# Designing a nanobody against a four helix bundle protein

A helical surface poses an awkward chemical problem. Its backbone is largely tied up in its own hydrogen bonds, so a binder must work mostly with side chains. At this site, acids and bases sit among histidines, asparagines and a few nonpolar groups, and any polar group that gets buried needs a partner to replace the water it loses.

The target is a four helix bundle protein from an Elusimicrobiota bacterium, possibly one domain of a longer chain. The binder is a 118-residue nanobody.

Target sequence: MRHEDLEIWKKGYVFALSIYKVTNGFPREETYGLTSQLRRAALSIPLNIAEGSVRSSTKDFLHFLNIAEGSLAESYTLIKMACDLGYLSAEKREDLLNQVRVLHHMLNAFEASIRRKSKL

Starting nanobody: QVQLQESGGGLVQAGGSLRLSCAASGTISKFNFLGWYRQAPGKERELVAGIESDGRTTYADSVKSRFTISRDNAKNTVYLQMNSLKPEDTAVYYCAAFDFFSRRGSYWGQGTQVTVSS

Folding the sequences together gives this model.
């Protein structure tokens, strides 16, 4: 199965694009600070889903999915911080955090599914 | 391991009210986010209302001013008061709890059906 057919990858890709769009409005002094950190965390999500999807073992796939989950948690914290610093509106904060929650649920469900299949 | 169980769903006339409850088998004060989601047939599950650990609440635009989320940490229960119900609110409602600092991270109930007739 190609990663482009995975809903977790599609949602992760959209989330990463959303982060790039909203961080364009961050102050220039954050270019190598919060902007860079949040973009790196967000991009890591679809990249690790894609990397794991081409691995031959379920164990390797789960490893990369765990990395993506860590990047979601990092993104959640950084989005809250960006809003507290005045870089994001409350409305945009809630939109992005909801995307994180939905994706987190989907990753957990997907991981459970592939674990179940591998225990044949 | 926290289990979540929704109750309070049912059939109600348009304009009516329902109060949903979500009982947790464990401590809810540790969660970063507690929420009510809903899913209508053929649609994706959507966030209806949520409450963060610091008490900040959020609501979907479609339910703003009509629905109120609250929690009782001593009773480990989350509530959704739904007023001025519309047929468009018909869905299965799910309680969810998120802790991004633990490996499992999220917990969901089995859902409770809410049906609003005109």
């Amino acid at each position: 199965m190609r990663h482009e057919d995975l809903e977790i990858w599609k949602k992760g890709y959209v989330f990463a694009l959303s982060i790039y769009k909203v961080t364009n409005g961050f102050p220039r002094e954050e270019t190598y600070g919060l902007t860079s950190q949040l973009r790196r965390a967000a991009l890591s999500i679809p990249l690790n889903i894609a990397e794991g999807s081409v691995r031959s073992s379920t164990k390797d796939f789960l490893h990369f999915l765990n990395i993506a989950e860590g990047s979601l948690a990092e993104s959640y914290t950084l989005i809250k911080m960006a809003c507290d610093l005045g870089y994001l509106s409350a409305e945009k904060r809630e939109d992005l955090l909801n995307q994180v929650r939905v994706l987190h649920h989907m990753l957990n469900a997907f991981e459970a599914s592939i674990r179940r299949k591998s225990k044949l | 391991q926290v289990q979540l169980q929704e109750s309070g769903g049912g059939l109600v006339q348009a304009g009516g009210s329902l109060r949903l409850s979500c009982a947790a088998s464990g401590t809810i004060s540790k969660f970063n986010f507690l929420g009510w989601y809903r899913q209508a047939p053929g649609k994706e599950r959507e966030l209806v209302a949520g409450i963060e650990s610091d008490g900040r609440t959020t609501y979907a635009d479609s339910v703003k001013s009509r629905f109120t989320i609250s929690r009782d940490n001593a009773k480990n229960t989350v509530y959704l008061q739904m007023n001025s119900l519309k047929p468009e609110d018909t869905a299965v409602y799910y309680c969810a709890a998120f802790d991004f600092f633990s490996r499992r991270g999220s917990y969901w109930g089995q859902g409770t059906q809410v049906t609003v007739s005109s």

Numbering runs sequentially along each chain and follows no antibody scheme. All structures and binding outcomes here are computed predictions, not measurements. Each trial mutates the best binder so far, the incumbent, and is compared with it. The first incumbent is the starting nanobody, which the model cannot place reliably on the target.

## 1. F98→Q/G105→V

The F98→Q/G105→V variant should bind less tightly than the incumbent. In CDR3, an aromatic ring becomes an amide and a flexible glycine gains a branched side chain. Neither design has a dependable pose, so contacts cannot explain the difference, and both mutations are dropped.

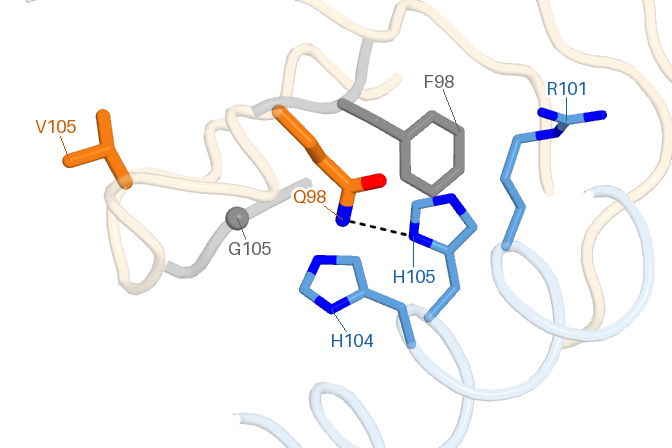
F98→Q/G105→V with target R101, H104 and H105; in the close-ups, old side chains are gray, new ones orange and target residues blue. Only one of the repeated predictions is pictured each time, with dashes for its possible hydrogen bonds; the text follows the consensus of the predictions, so the two can differ.

## 2. N32→D

Carrying N32→D, the binder is predicted to improve in binding. This CDR1 mutation adds a negative charge with little change in shape. The complex can now be modelled with confidence, yet D32 makes no consistent contact with the target. Its effect may be indirect, perhaps through loop conformation or overall charge. D32 is carried forward.

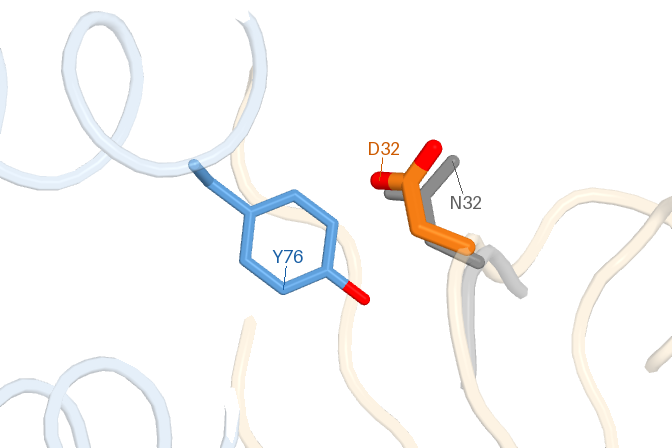
N32→D with target Y76.

## 3. D32→H

With D32→H, predicted affinity worsens. Histidine removes the charge and adds a ring, and the pose becomes uncertain again. The aspartate had no stable partner to lose, so contacts offer no explanation, though both neutral residues tried here do worse than the acid. D32 stays.

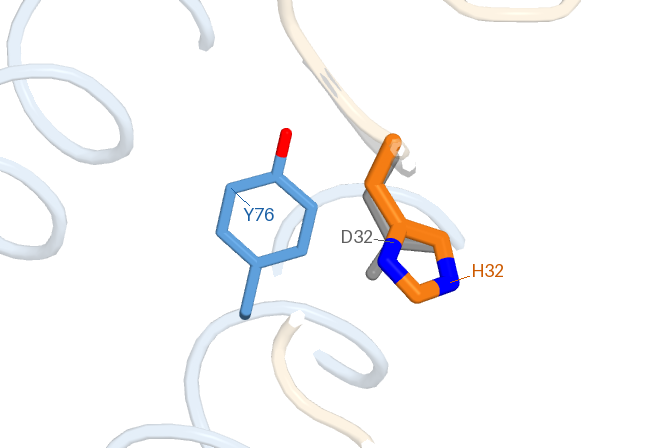
D32→H with target Y76.

## 4. D32→M/R56→E

The D32→M/R56→E variant is expected to bind less tightly than the incumbent. Binder R56, in CDR2, forms a salt bridge with target D84 and lies against target R93 despite their shared charge. Glutamate might suit R93, but it would repel D84. The variant has no reliable pose, and since it also gives up D32, neither mutation can be blamed alone. Both are discarded.

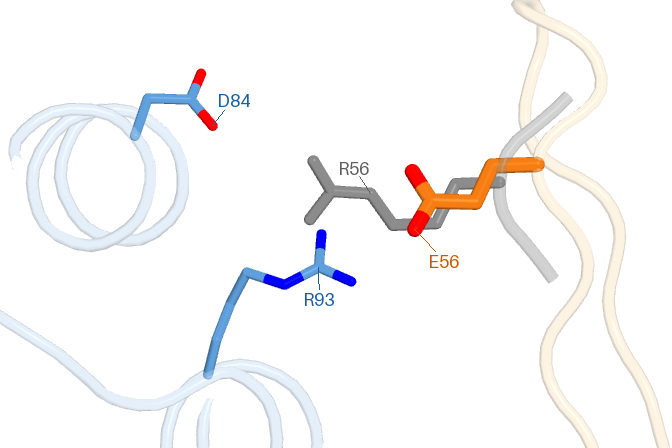
R56→E with target D84 and R93.

## 5. F98→N

Carrying F98→N, the binder improves greatly in predicted binding. The CDR3 phenylalanine only rested against target R101. Asparagine keeps that contact, hydrogen bonds to the R101 backbone and to target H104 and H105, and also packs against H105. An amide can both donate and accept hydrogen bonds, which probably suits this polar patch better than a hydrocarbon ring.

Elsewhere, binder E52 gains a salt bridge to target R101, binder F101 meets target A73, and binder S106 settles against target H104. Binder R103 also loses its close approach to the like-charged target R115. The incumbent now carries D32 and N98.

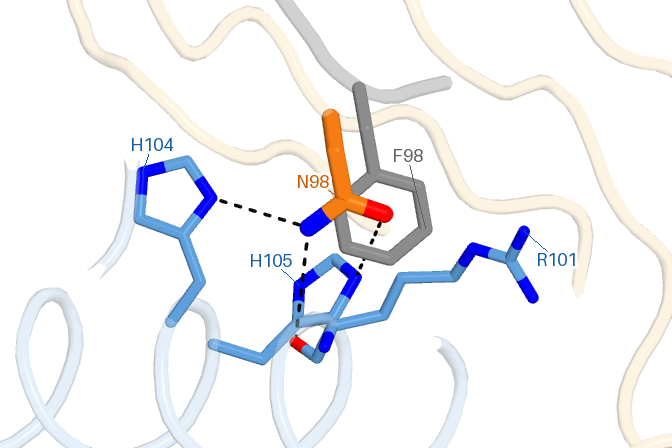
F98→N with target R101, H104 and H105.

## 6. D32→W/F100→I

For D32→W/F100→I, computed affinity falls sharply. Binder D32 only grazes target Y76, whereas F100, in CDR3, packs against target A73, Y76, V100, R101 and H104. Isoleucine is hydrophobic too, but may be unable to cover that patch as a flat ring does. The bulky tryptophan at 32 could equally be responsible. The variant cannot be placed confidently and is dropped.

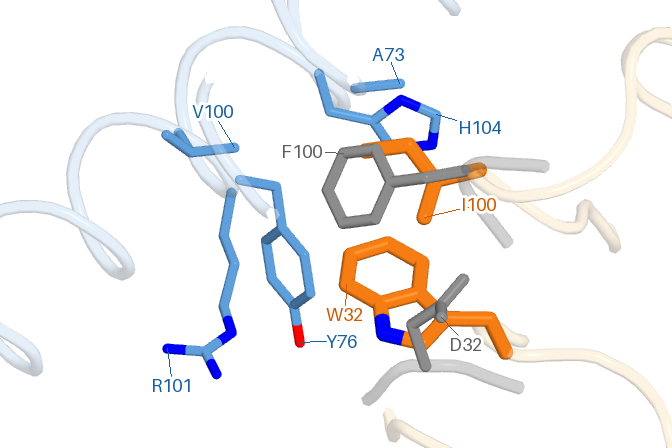
D32→W/F100→I with target A73, Y76, V100, R101 and H104.

## 7. G105→T

The G105→T variant should bind far less tightly than the incumbent. This CDR3 glycine only brushes target H104 and N108, yet replacing it leaves no trustworthy pose. A branched side chain may crowd the helix, or the loop may need backbone angles that favor glycine. Either would also fit the valine variant in trial 1. G105 stays.

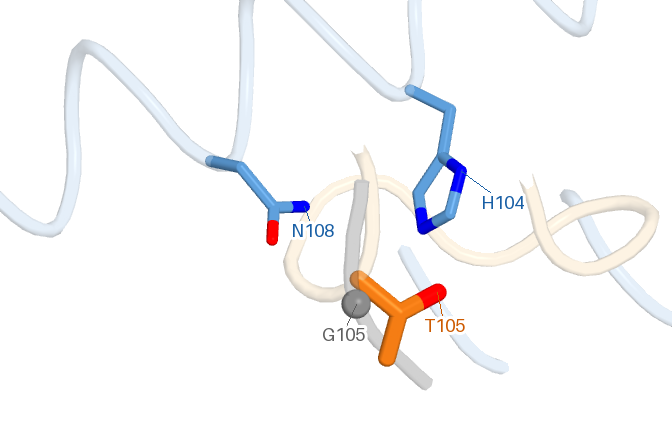
G105→T laid onto the earlier design's pose, with target H104 and N108.

## 8. F33→Y/G105→P

Carrying F33→Y/G105→P, the binder is severely impaired in predicted binding. Binder F33, in CDR1, packs against target R101, and tyrosine adds a hydroxyl to that ring. Proline stiffens the backbone beside target H104 and N108 and removes its NH. No convincing pose remains. Given trial 7, losing the glycine could be enough, so this says little about tyrosine. Neither mutation is kept.

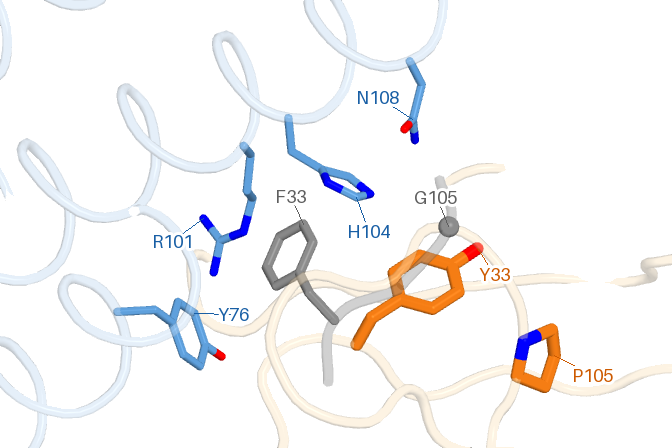
F33→Y/G105→P with target Y76, R101, H104 and N108.

## 9. E52→R

With E52→R, predicted affinity drops steeply. Binder E52, in CDR2, forms salt bridges with target R93 and R101 while sitting near the like-charged target E94. Arginine could pair with E94, but it would bring positive charge up against both target arginines. The model no longer settles on a pose, which suggests that the arginines dominate here. E52 stays.

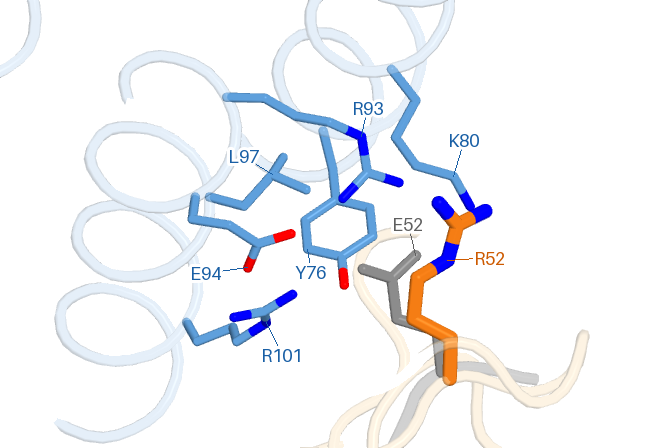
E52→R laid onto the earlier design's pose, with target Y76, K80, R93, E94, L97 and R101.

## 10. F101→K/Y107→H

The F101→K/Y107→H variant should bind more tightly than the incumbent. Both positions are in CDR3. Binder F101 packed against target A73, while the lysine finds no lasting partner. Binder H107, like the tyrosine before it, only skims target H105.

Other contacts shift: the backbone of binder G105 gains a hydrogen bond to target N108, binder F100 loses its packing on target R101, and binder R104 comes near the like-charged target R115. The loop may be seating itself better, but the contacts do not clearly explain the gain or assign it to either mutation. Both are carried forward, joining D32 and N98.

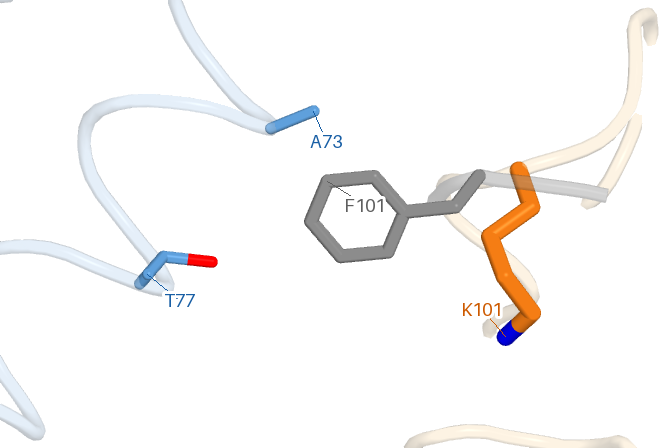
F101→K with target A73 and T77.

## 11. S106→G

Carrying S106→G, the binder is predicted to bind much more weakly. The CDR3 serine packs against target H104, H105 and N108, and hydrogen bonds to N108 through both side chain and backbone. Glycine keeps only the backbone bond.

The hydrogen bonds from binder G105 to target N108 and from binder W108 to target H105 also disappear, and new packing of binder Y37 on target V102 does not make up for them. Serine probably steadies this stretch as well as making its own contacts, and it is retained.

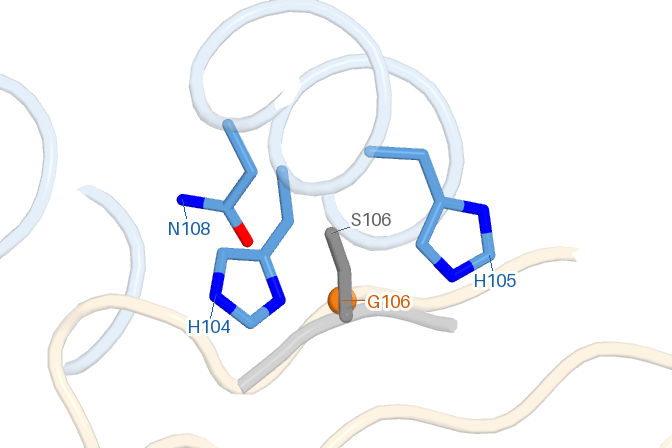
S106→G with target H104, H105 and N108.

## 12. N98→F

For N98→F, computed affinity worsens greatly. This reverses trial 5 in the newer background. Phenylalanine still packs against target R101, but cannot reproduce the amide's hydrogen bonds to the R101 backbone or to target H104 and H105.

Binder Y37 also loses its hydrogen bond to the target's own N98, binder G105 loses its bond to target N108, and binder S106 comes away from target H104. A new backbone hydrogen bond from binder R104 to target E69 is not enough. The asparagine stays.

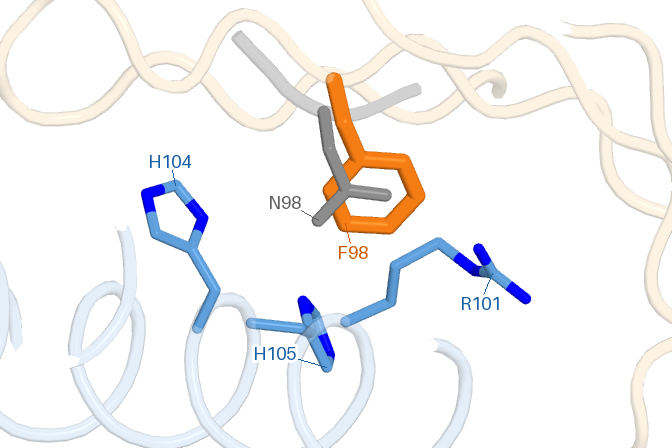
Binder N98→F with target R101, H104 and H105.

## 13. N98→G

The N98→G variant should bind far less tightly than the incumbent. Glycine removes the side chain that links the binder to target R101, H104 and H105, and the pose becomes unreliable. If asparagine helped only by being smaller than phenylalanine, glycine might have served. Its loss suggests that the amide itself matters, and binder N98 is kept.

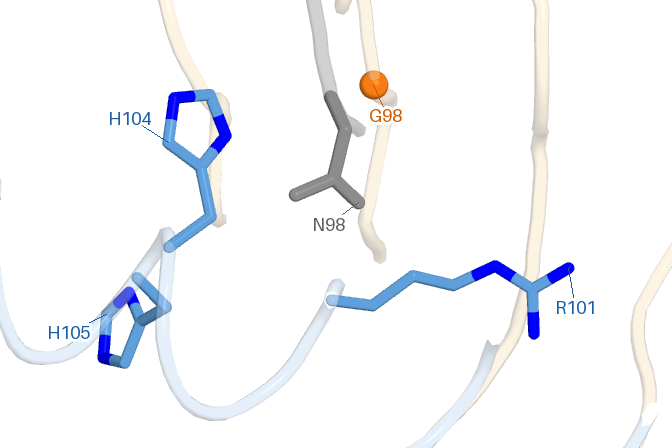
Binder N98→G with target R101, H104 and H105.

## 14. E52→Q

Carrying E52→Q, the binder is heavily impaired in predicted binding. In the current incumbent, binder E52 pairs with target R93 and remains close to target E94. Glutamine has nearly the same shape and would ease repulsion from E94, but cannot form the salt bridge. No dependable pose results, which points to the negative charge as the important feature. E52 stays.

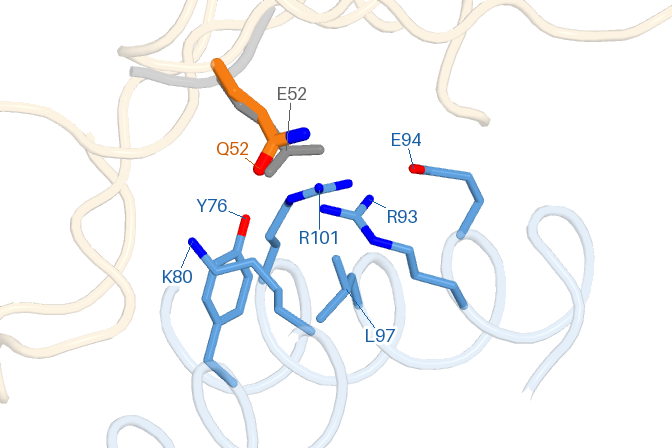
E52→Q laid onto the earlier design's pose, with target Y76, K80, R93, E94, L97 and R101.

## 15. E52→D/R104→S

With E52→D/R104→S, predicted affinity worsens. Aspartate keeps the salt bridge to target R93, adds one to target R101 and hydrogen bonds to target Y76, though E94 is still close. In CDR3, serine removes the like-charge approach to target R115 and makes a backbone hydrogen bond to target E69. Binder T58 gains a hydrogen bond to target E94.

All of that looks favorable, but binder N98 loses its bond to the target R101 backbone. That loss may outweigh the gains, although it cannot be traced to either mutation. Both are dropped.

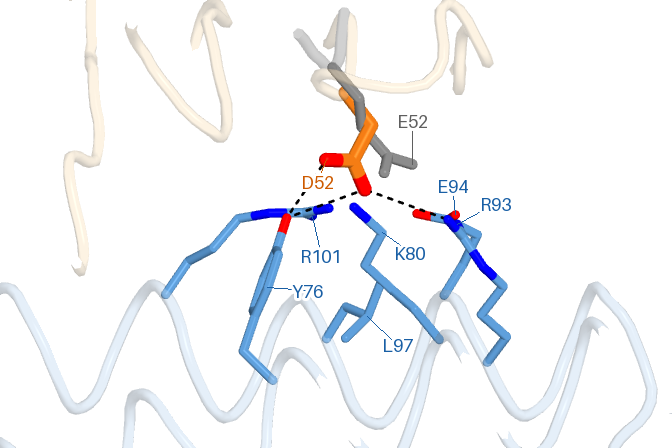
E52→D with target Y76, K80, R93, E94, L97 and R101.

## 16. E52→A/S102→N

The E52→A/S102→N variant is expected to bind far less tightly than the incumbent. Alanine removes the acid that pairs with target R93, while asparagine enlarges a CDR3 serine that makes only glancing contact with target E69. The model cannot place this variant reliably. Given trial 14, the missing charge could suffice, so the effect of asparagine at 102 is unknown. Neither is kept.

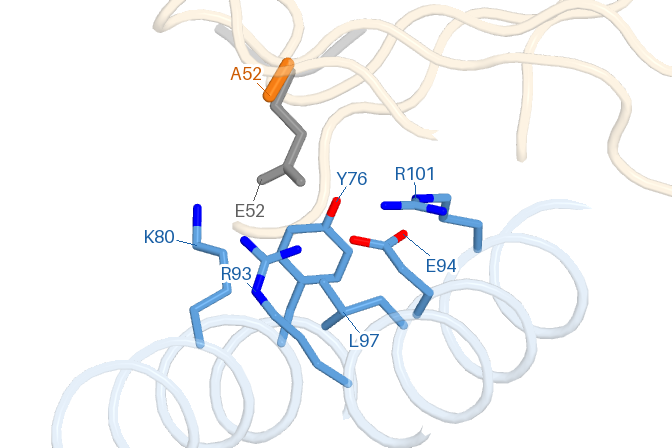
E52→A laid onto the earlier design's pose, with target Y76, K80, R93, E94, L97 and R101.

## 17. R56→H/F100→W

Carrying R56→H/F100→W, the binder suffers a large loss in predicted binding. Histidine is shorter than arginine and mostly neutral, so it is unlikely to preserve the salt bridge to target D84. Tryptophan may be too large for the patch that binder F100 covers at target A73, Y76, V100 and H104. Either could account for the uncertain pose, and both are discarded.

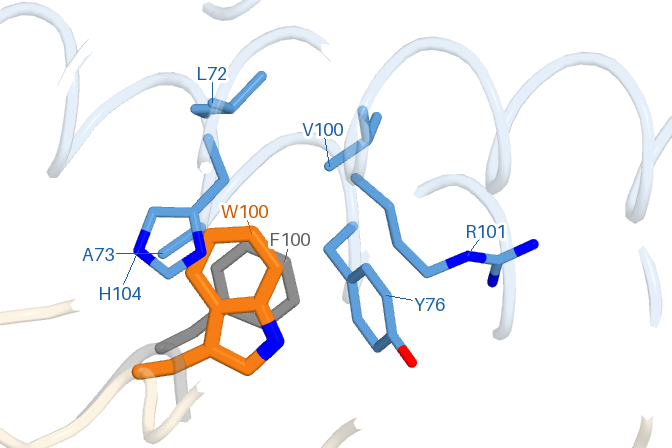
F100→W with target L72, A73, Y76, V100, R101 and H104.

## What this target wants from a binder

The best design comes from trial 10 and carries N32→D/F98→N/F101→K/Y107→H. It has a confidently modelled interface and is predicted to bind far better than the starting nanobody.

Final nanobody: QVQLQESGGGLVQAGGSLRLSCAASGTISKFDFLGWYRQAPGKERELVAGIESDGRTTYADSVKSRFTISRDNAKNTVYLQMNSLKPEDTAVYYCAANDFKSRRGSHWGQGTQVTVSS

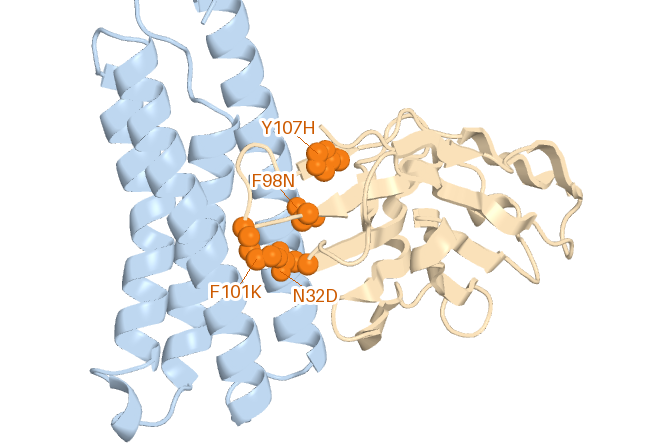
The final complex, with the target pale blue, the binder pale orange and side chains that differ from the start as orange spheres.

The predictions most clearly favor asparagine at binder position 98, hydrogen bonding to the target R101 backbone and to target H104 and H105. Further along CDR3, they favor glycine at 105 and serine at 106, both bonded to target N108. In CDR2, they favor an acid at 52 facing target R93. Glutamate is the best supported choice, while aspartate preserves a pose but loses in the one pairing tried.

Binder F100 covers the patch around target A73, Y76 and V100, and binder R56 pairs with target D84. Both look worth keeping, though they were only changed alongside other mutations. Binder F33 rests on target R101 and binder T58 on target E94. The framework contributes too, with Y37 and L47 against target N98, and W108 against target H105. The predictions also favor binder D32 and the K101/H107 pair, for reasons their sparse contacts leave unexplained.

The changes to avoid, by these predictions, are a neutral or positive residue at binder 52, phenylalanine or glycine at 98, a bulkier residue at 105 and removal of the side chain at 106. Binder R103 and R104 remain near target R115, but the variant that removes R104 and adds polar contacts is still predicted to bind less well. Preserving the hydrogen bonds around binder N98 and S106 appears to matter more than collecting new ones elsewhere.